Engineer: An exposed phenylalanine sits on a glutamate-rich helix of our target, the ubiquitin-conjugating enzyme E2 from Chloropicon.

The target sequence is: MANIPRSFRLLEELERAEKGQVDGTISYGLDQEDDVNLVHWVASIMDRNGDLHSLKLECSPEYPNKPPKVYFTPRIDNKHVLPDGQVNTNFWMIKDWNSSYSIEKLLKAIRDNIILGRRM

The starting nanobody is: QVQLQESGGGLEQPGGSLRLSCATSGVIYRIYPIGWYRQAPGKQRELVATFLPNGDIYYADFVEGRFTISRDNAKNTVYLQMNGLRPEDTAVYYCHAFLRDGLTRRLEQYWGQGTQVTVSS

How do they meet?

Analyst: That phenylalanine, target F8, forms a nonpolar patch with P5 and L11, which the nanobody covers with its three CDR loops and some framework. Beside it, target E15, E18 and E33 meet CDR3. Numbering is sequential along each chain and follows no antibody scheme. All structures and binding effects here are computed rather than measured, so they may be mistaken.

Engineer: What does R106I in CDR3 do?

Analyst: It is predicted to be very harmful. Binder R106 only grazes target E18 and K19, yet the mutant has no reliable placement on the target. Such faint contacts don't explain so large an effect. The starting design remains the current lead.

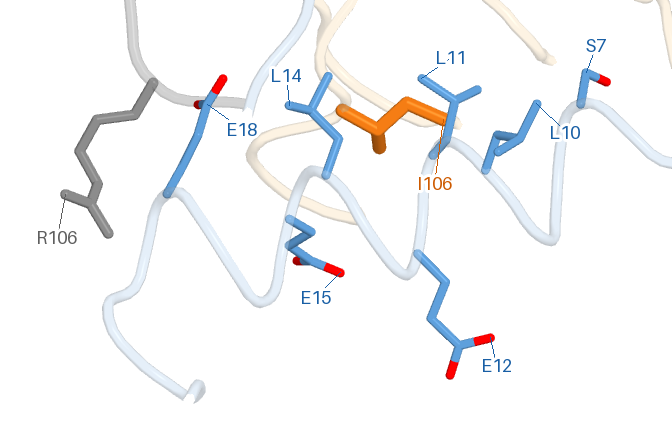
R106I overlaid on the earlier pose near target E15 and E18, with the old side chain gray, the new one orange and target residues blue. Dashes in these pictures mark polar contacts in a single prediction; a bond that most other predictions lack is treated as absent in the text.

Engineer: How about Y29W and P33E in CDR1, with F98L in CDR3?

Analyst: Together they are predicted to destabilize the complex greatly. In the current lead, Y29 brushes target E33, while P33 and F98 both rest on target F8 and L11, with F98 also reaching E12. The mutant's position is uncertain. Putting a charge against that nonpolar patch while removing an aromatic ring could be costly, but the changes cannot be judged separately.

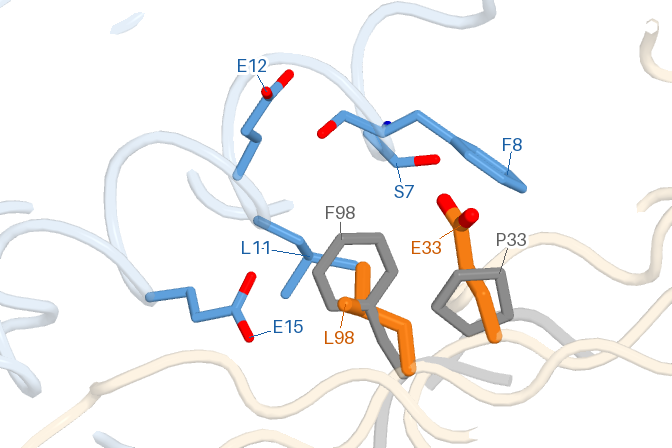
F98L and P33E overlaid on the earlier pose, with target F8, L11 and E12.

Engineer: And Y58F in CDR2, with F98M and L107Y in CDR3?

Analyst: The predicted effect is strongly negative. Binder Y58 lies against target P5, F98 covers the central patch, and L107 fits among target L11, L14 and E15. No dependable arrangement emerges for the mutant. The lost hydroxyl at 58, the missing ring at 98 or the extra bulk at 107 might each contribute.

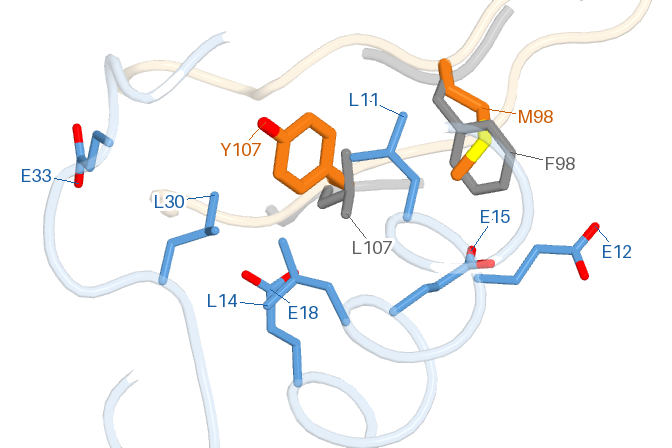
L107Y and F98M beside target L11, E12, L14 and E15.

Engineer: What if F98L comes with L52I and P53E in CDR2?

Analyst: That mutant is predicted to be very harmful. Before the changes, L52 touches target P5, and P53 sits against target S7 and V36. The new contacts cannot be assigned with confidence. All three mutants lacking F98 fare badly, which suggests its ring matters, though none isolates it.

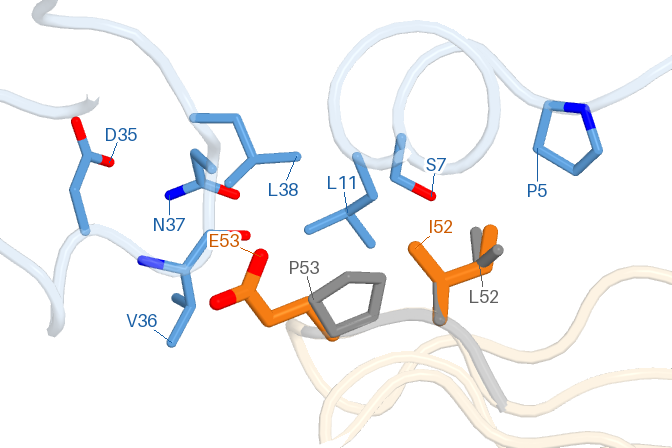
P53E and L52I overlaid on the earlier pose, near target P5, S7 and V36.

Engineer: What about Y32R alone, in CDR1?

Analyst: It is predicted to destabilize the complex severely. The tyrosine leans on target L11 and hydrogen-bonds to the backbone of target E33, whereas the arginine mutant finds no convincing fit. A positive charge might seem suited to this acidic surface, but it probably cannot replace a ring that both covers a leucine and positions a hydrogen bond.

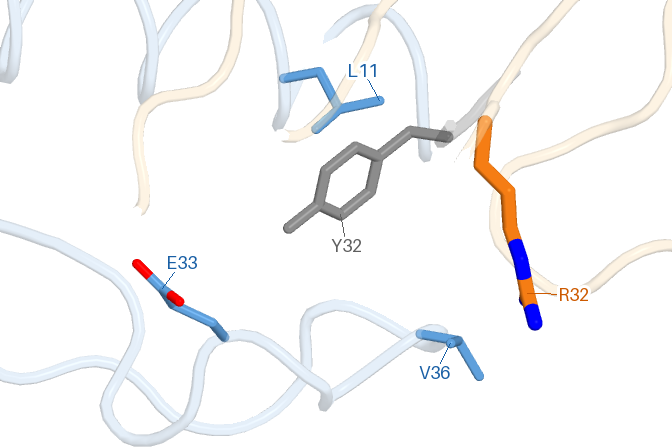
Y32R overlaid on the earlier pose, with target L11, E33 and V36.

Engineer: How does N54L in CDR2 fare?

Analyst: Its predicted effect is large and negative. Binder N54 rests on target V36 and forms a hydrogen bond with target N37. Leucine is similar in size, but its side chain cannot make that bond, which may be why the mutant has no well-defined binding position.

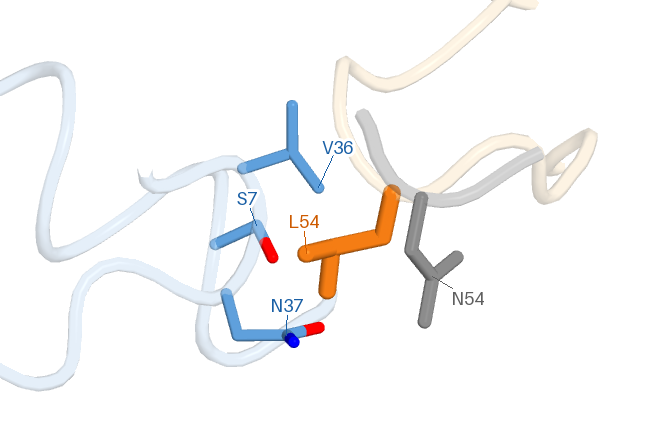
N54L near target S7, V36 and N37.

Engineer: And Q109L in CDR3?

Analyst: This change is predicted to be highly harmful. Q109 hydrogen-bonds to target E15 through both its backbone and its side chain. The mutant cannot be placed reliably. Leucine would remove the amide and set a nonpolar group beside a carboxylate, a plausible reason for the loss.

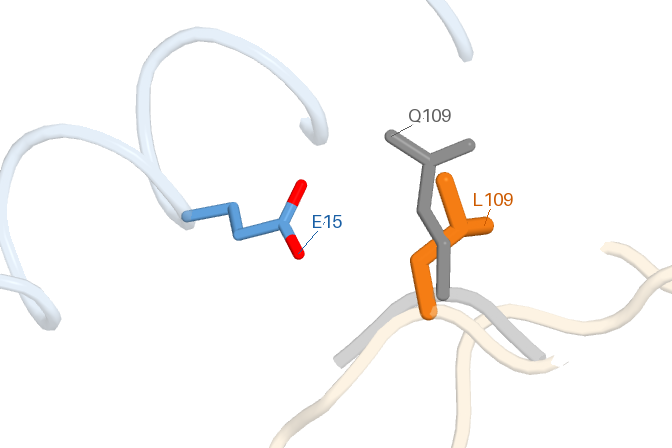
Q109L overlaid on the earlier pose beside target E15.

Engineer: What happens with L107K, in the same loop?

Analyst: The predicted effect is sharply negative. L107 nestles against target L11, L14 and E15, while its backbone bonds to target E18. With lysine, the binding geometry is unresolved. Despite the surrounding glutamates, this spot seems to suit a nonpolar side chain, since a charge would lie close to two target leucines.

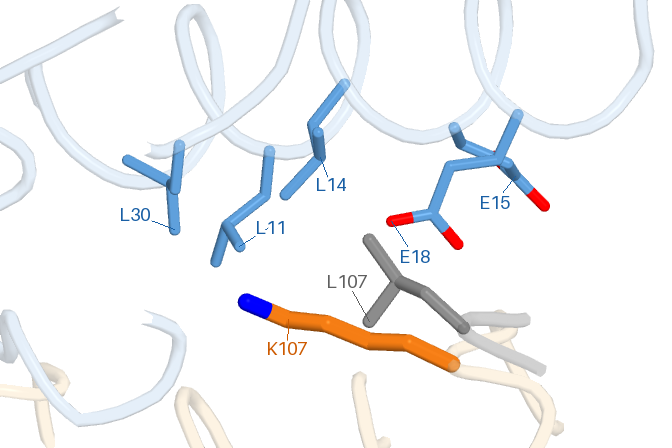
L107K overlaid on the earlier pose among target L11, L14, E15 and E18.

Engineer: Suppose each CDR takes a change: P33I, N54D and R106P?

Analyst: The combination is predicted to destabilize the complex greatly. It enlarges a residue lying on target F8 and L11, puts a charge on the partner of target N37, and constrains the CDR3 backbone with proline. Any of these could matter, and there is no trustworthy mutant complex to inspect.

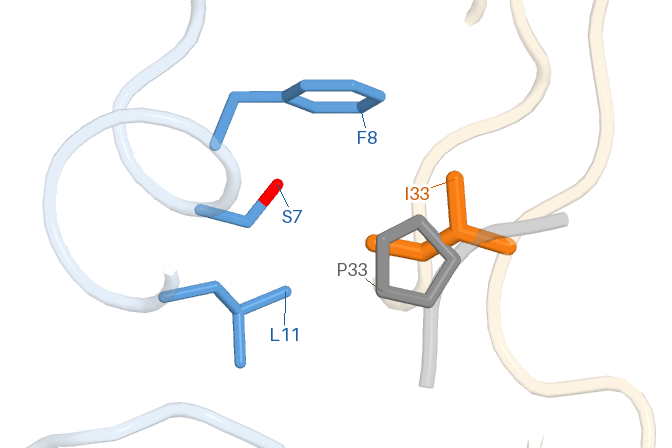
P33I beside target S7, F8 and L11.

Engineer: What of Y32W in CDR1, with T50M and N54M in CDR2?

Analyst: They are predicted to be very harmful as a set. Binder Y32 meets target L11 and E33, T50 meets target F8, and N54 meets target V36 and N37. All three replacements are larger, and no clear docking results. Crowding is possible, as is the loss of the bond to target N37 suspected with N54L.

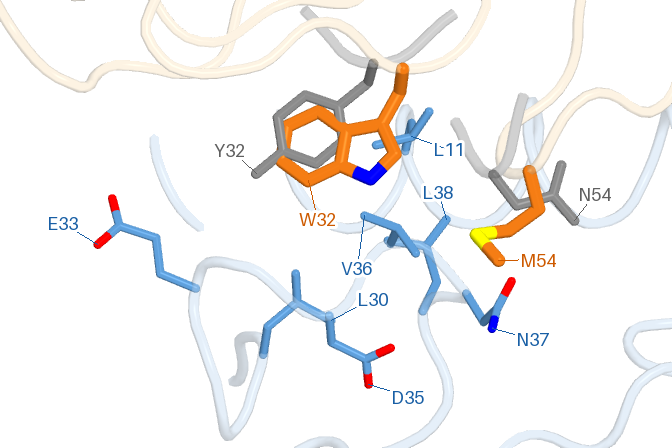
Y32W and N54M with target L11, E33, V36 and N37.

Engineer: And R30Y in CDR1?

Analyst: Here the predicted effect is strongly negative. R30 lies against target D34, and the mutant's placement is unreliable. Removing a positive charge near an acidic loop may weaken the predicted attraction, although that contact is not a salt bridge. The current lead is still the starting design.

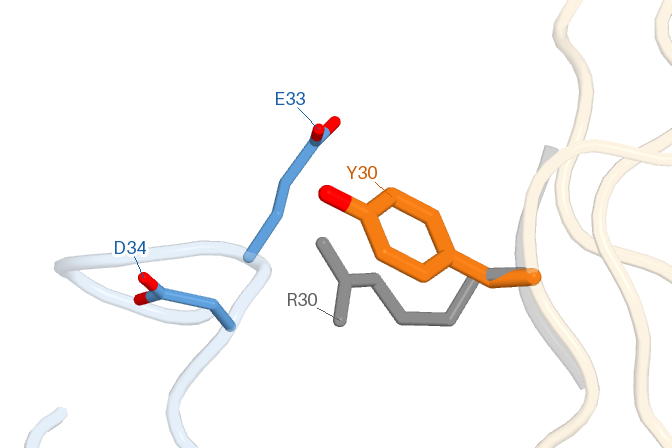
R30Y overlaid on the earlier pose near target E33 and D34.

Engineer: What does Y29I do, one position over?

Analyst: It is predicted to be helpful. Y29 only brushes target E33, and I29 makes no consistent contact with the target. Binder R105 also loses its salt bridge to target E33, so the contacts don't account for the gain. An effect on the shape of CDR1 is one possibility. This mutant becomes the current lead.

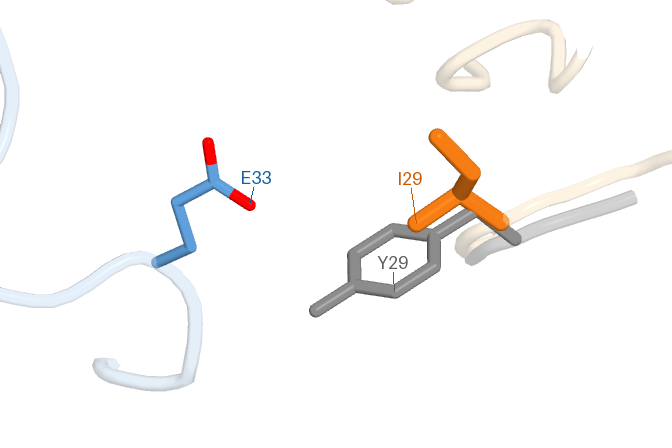
Y29I with target E33.

Engineer: With I29 in place, how does R100Q in CDR3 compare?

Analyst: It is predicted to destabilize the complex. R100 forms salt bridges with target E18 and E33. Glutamine manages only a hydrogen bond to target E18, and the nanobody sits differently. The positive charge probably helps set the orientation by linking the target's helix and loop. The current lead keeps R100.

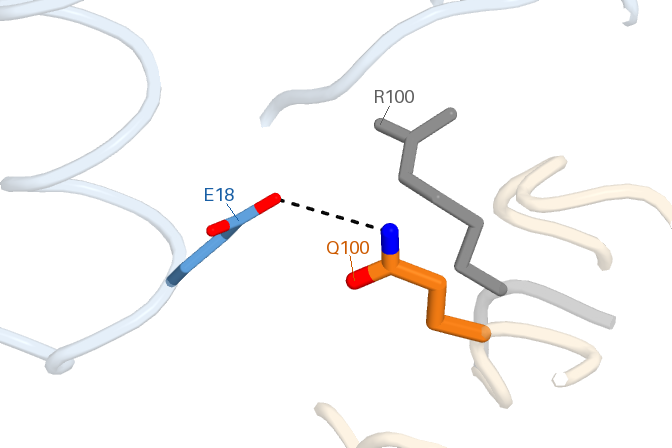
R100Q beside target E18, with the old binder overlaid on the new pose.

Engineer: What about H96Y in the framework?

Analyst: The predicted effect is negative, and large. In the current lead, H96 only skims target F8. Tyrosine presses against it, but binder F98 loses target F8 and picks up target E15, while Q109 loses its backbone bond to that glutamate. The larger ring seems to gain its contact at its neighbours' expense, and H96 stays.

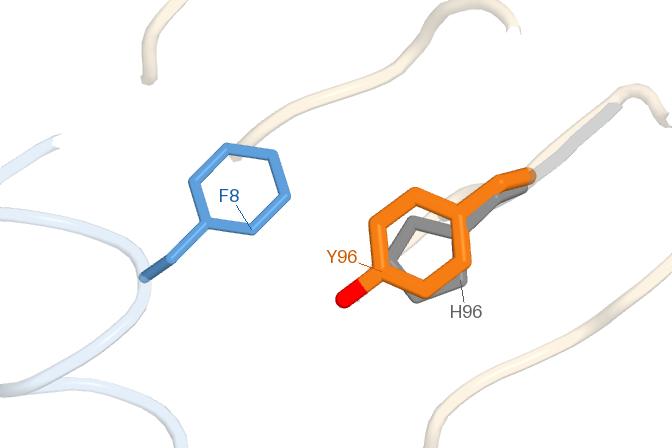
H96Y next to target F8.

Engineer: And R106I, this time alongside I29?

Analyst: Now it is predicted to stabilize the complex. R106 grazes target E18, and I106 is similarly peripheral, near target E18 and K19. However, binder E108 gains a salt bridge with target K19, which may outweigh its new proximity to the like-charged target E15. The same change is predicted to be very harmful in the starting design, so its effect depends on the surrounding sequence. The current lead now carries Y29I and R106I.

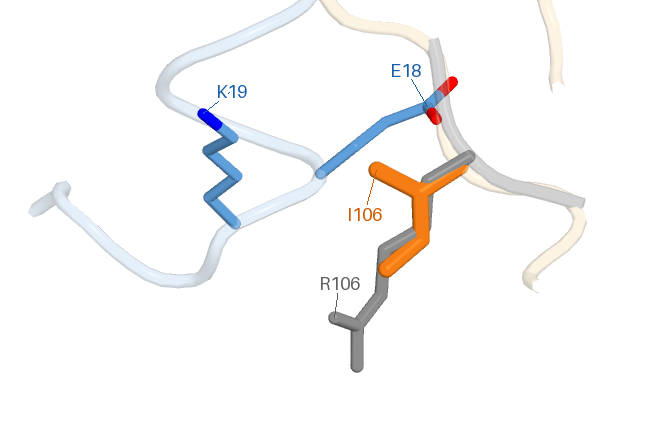
R106I with target E18 and K19.

Engineer: How does the neighbouring R105G turn out?

Analyst: It is predicted to be harmful. Arginine and glycine alike hardly reach target E18, and the losses appear in CDR1. Binder R30 leaves target D34, and Y32 loses both target L11 and its bond to the backbone of target E33. Glycine may loosen CDR3 and disturb the adjacent loop. R105 is retained.

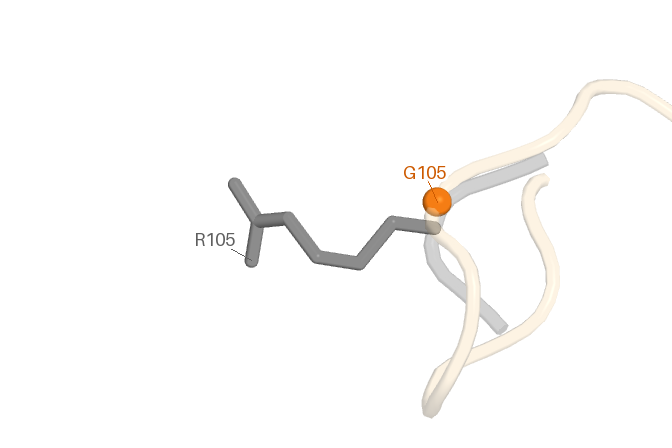
R105G, with no target residue close enough to be drawn.

Engineer: What about P33G in CDR1, with L99I and D101S in CDR3?

Analyst: Their predicted effect is positive. P33 rests on target F8 and L11, whereas G33 just brushes F8. Positions 99 and 101 have no lasting target contact before or after. Binder Y37 also loses target F8, and L107 loses target L11 and E15. These losses don't explain the improvement, and no single change can take the credit. All three join the current lead.

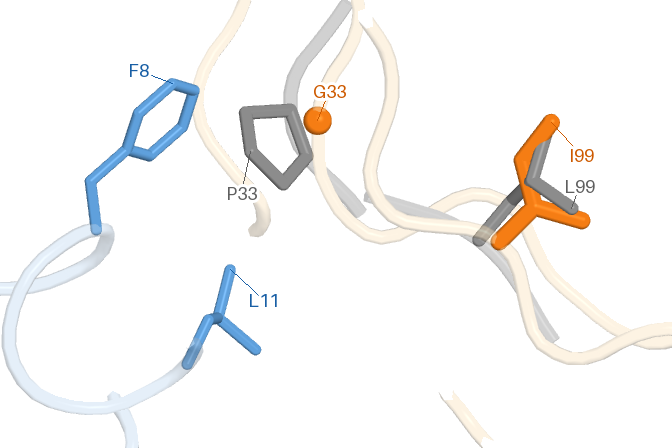
P33G and L99I with target F8 and L11.

Engineer: And T50I in CDR2, with L107I and E108D in CDR3?

Analyst: That mutant is predicted to destabilize the complex greatly. I50 keeps target F8 and adds P5, while I107 keeps target L14 and the backbone bond to E18 and adds packing against target E15 and E18. D108 retains the salt bridge to target K19 but comes near target E15, and framework L47 loses target F8. Charge repulsion or disturbed packing might outweigh the added contacts, though the cause is not isolated. None of these changes is kept.

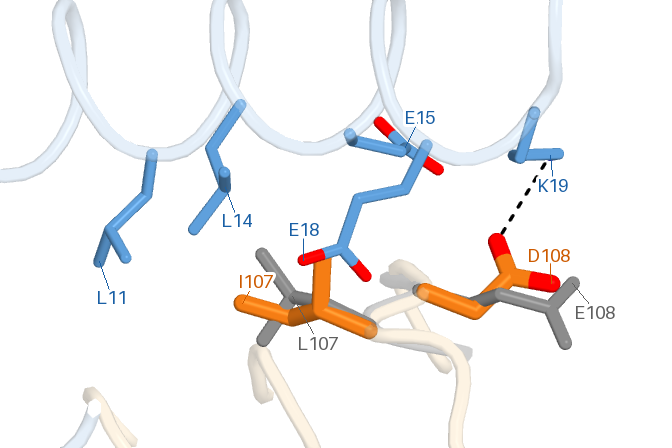
L107I and E108D beside target L14, E15, E18 and K19.

Engineer: Which design comes out best overall?

Analyst: The one carrying Y29I, P33G, L99I, D101S and R106I. Together these changes are predicted to be very helpful relative to the start, and the interface is modelled with confidence.

Its sequence is: QVQLQESGGGLEQPGGSLRLSCATSGVIIRIYGIGWYRQAPGKQRELVATFLPNGDIYYADFVEGRFTISRDNAKNTVYLQMNGLRPEDTAVYYCHAFIRSGLTRILEQYWGQGTQVTVSS

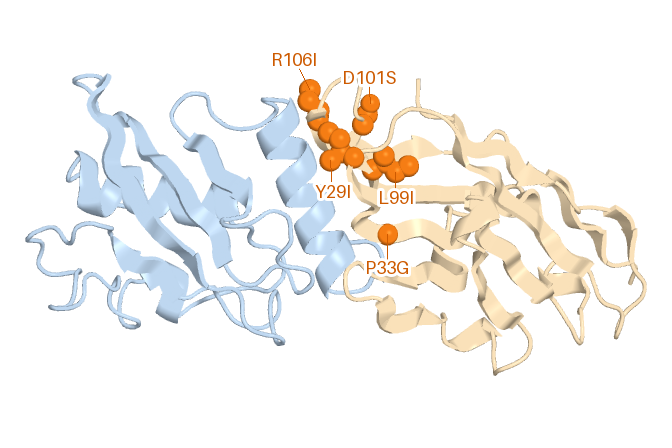
The whole final complex, with the target pale blue, the binder pale orange and side chains that differ from the start as orange spheres.

Engineer: So what does this target want from a binder?

Analyst: The predictions favor a largely nonpolar cover over target P5, F8 and L11. Binder L47, T50, L52, H96 and F98 surround the phenylalanine, Y58 covers the proline, and the rings of Y32 and F98 meet the leucine. Nonpolar L107 lies against target L14.

Around that core, they favor specific polar partners: a positive charge at binder 100 for target E18 and E33, and amides at 54 and 109 for target N37 and E15. Binder E108 adds a salt bridge to target K19.

They disfavor replacing those amides with leucine, putting a positive charge at 32 or 107, enlarging H96 to tyrosine, and trading R30 for tyrosine or R105 for glycine. The predicted gains come mostly with changes at positions that have little target contact, and can depend on the rest of the sequence. Avoid adding contacts at target F8 if they displace the residues already there.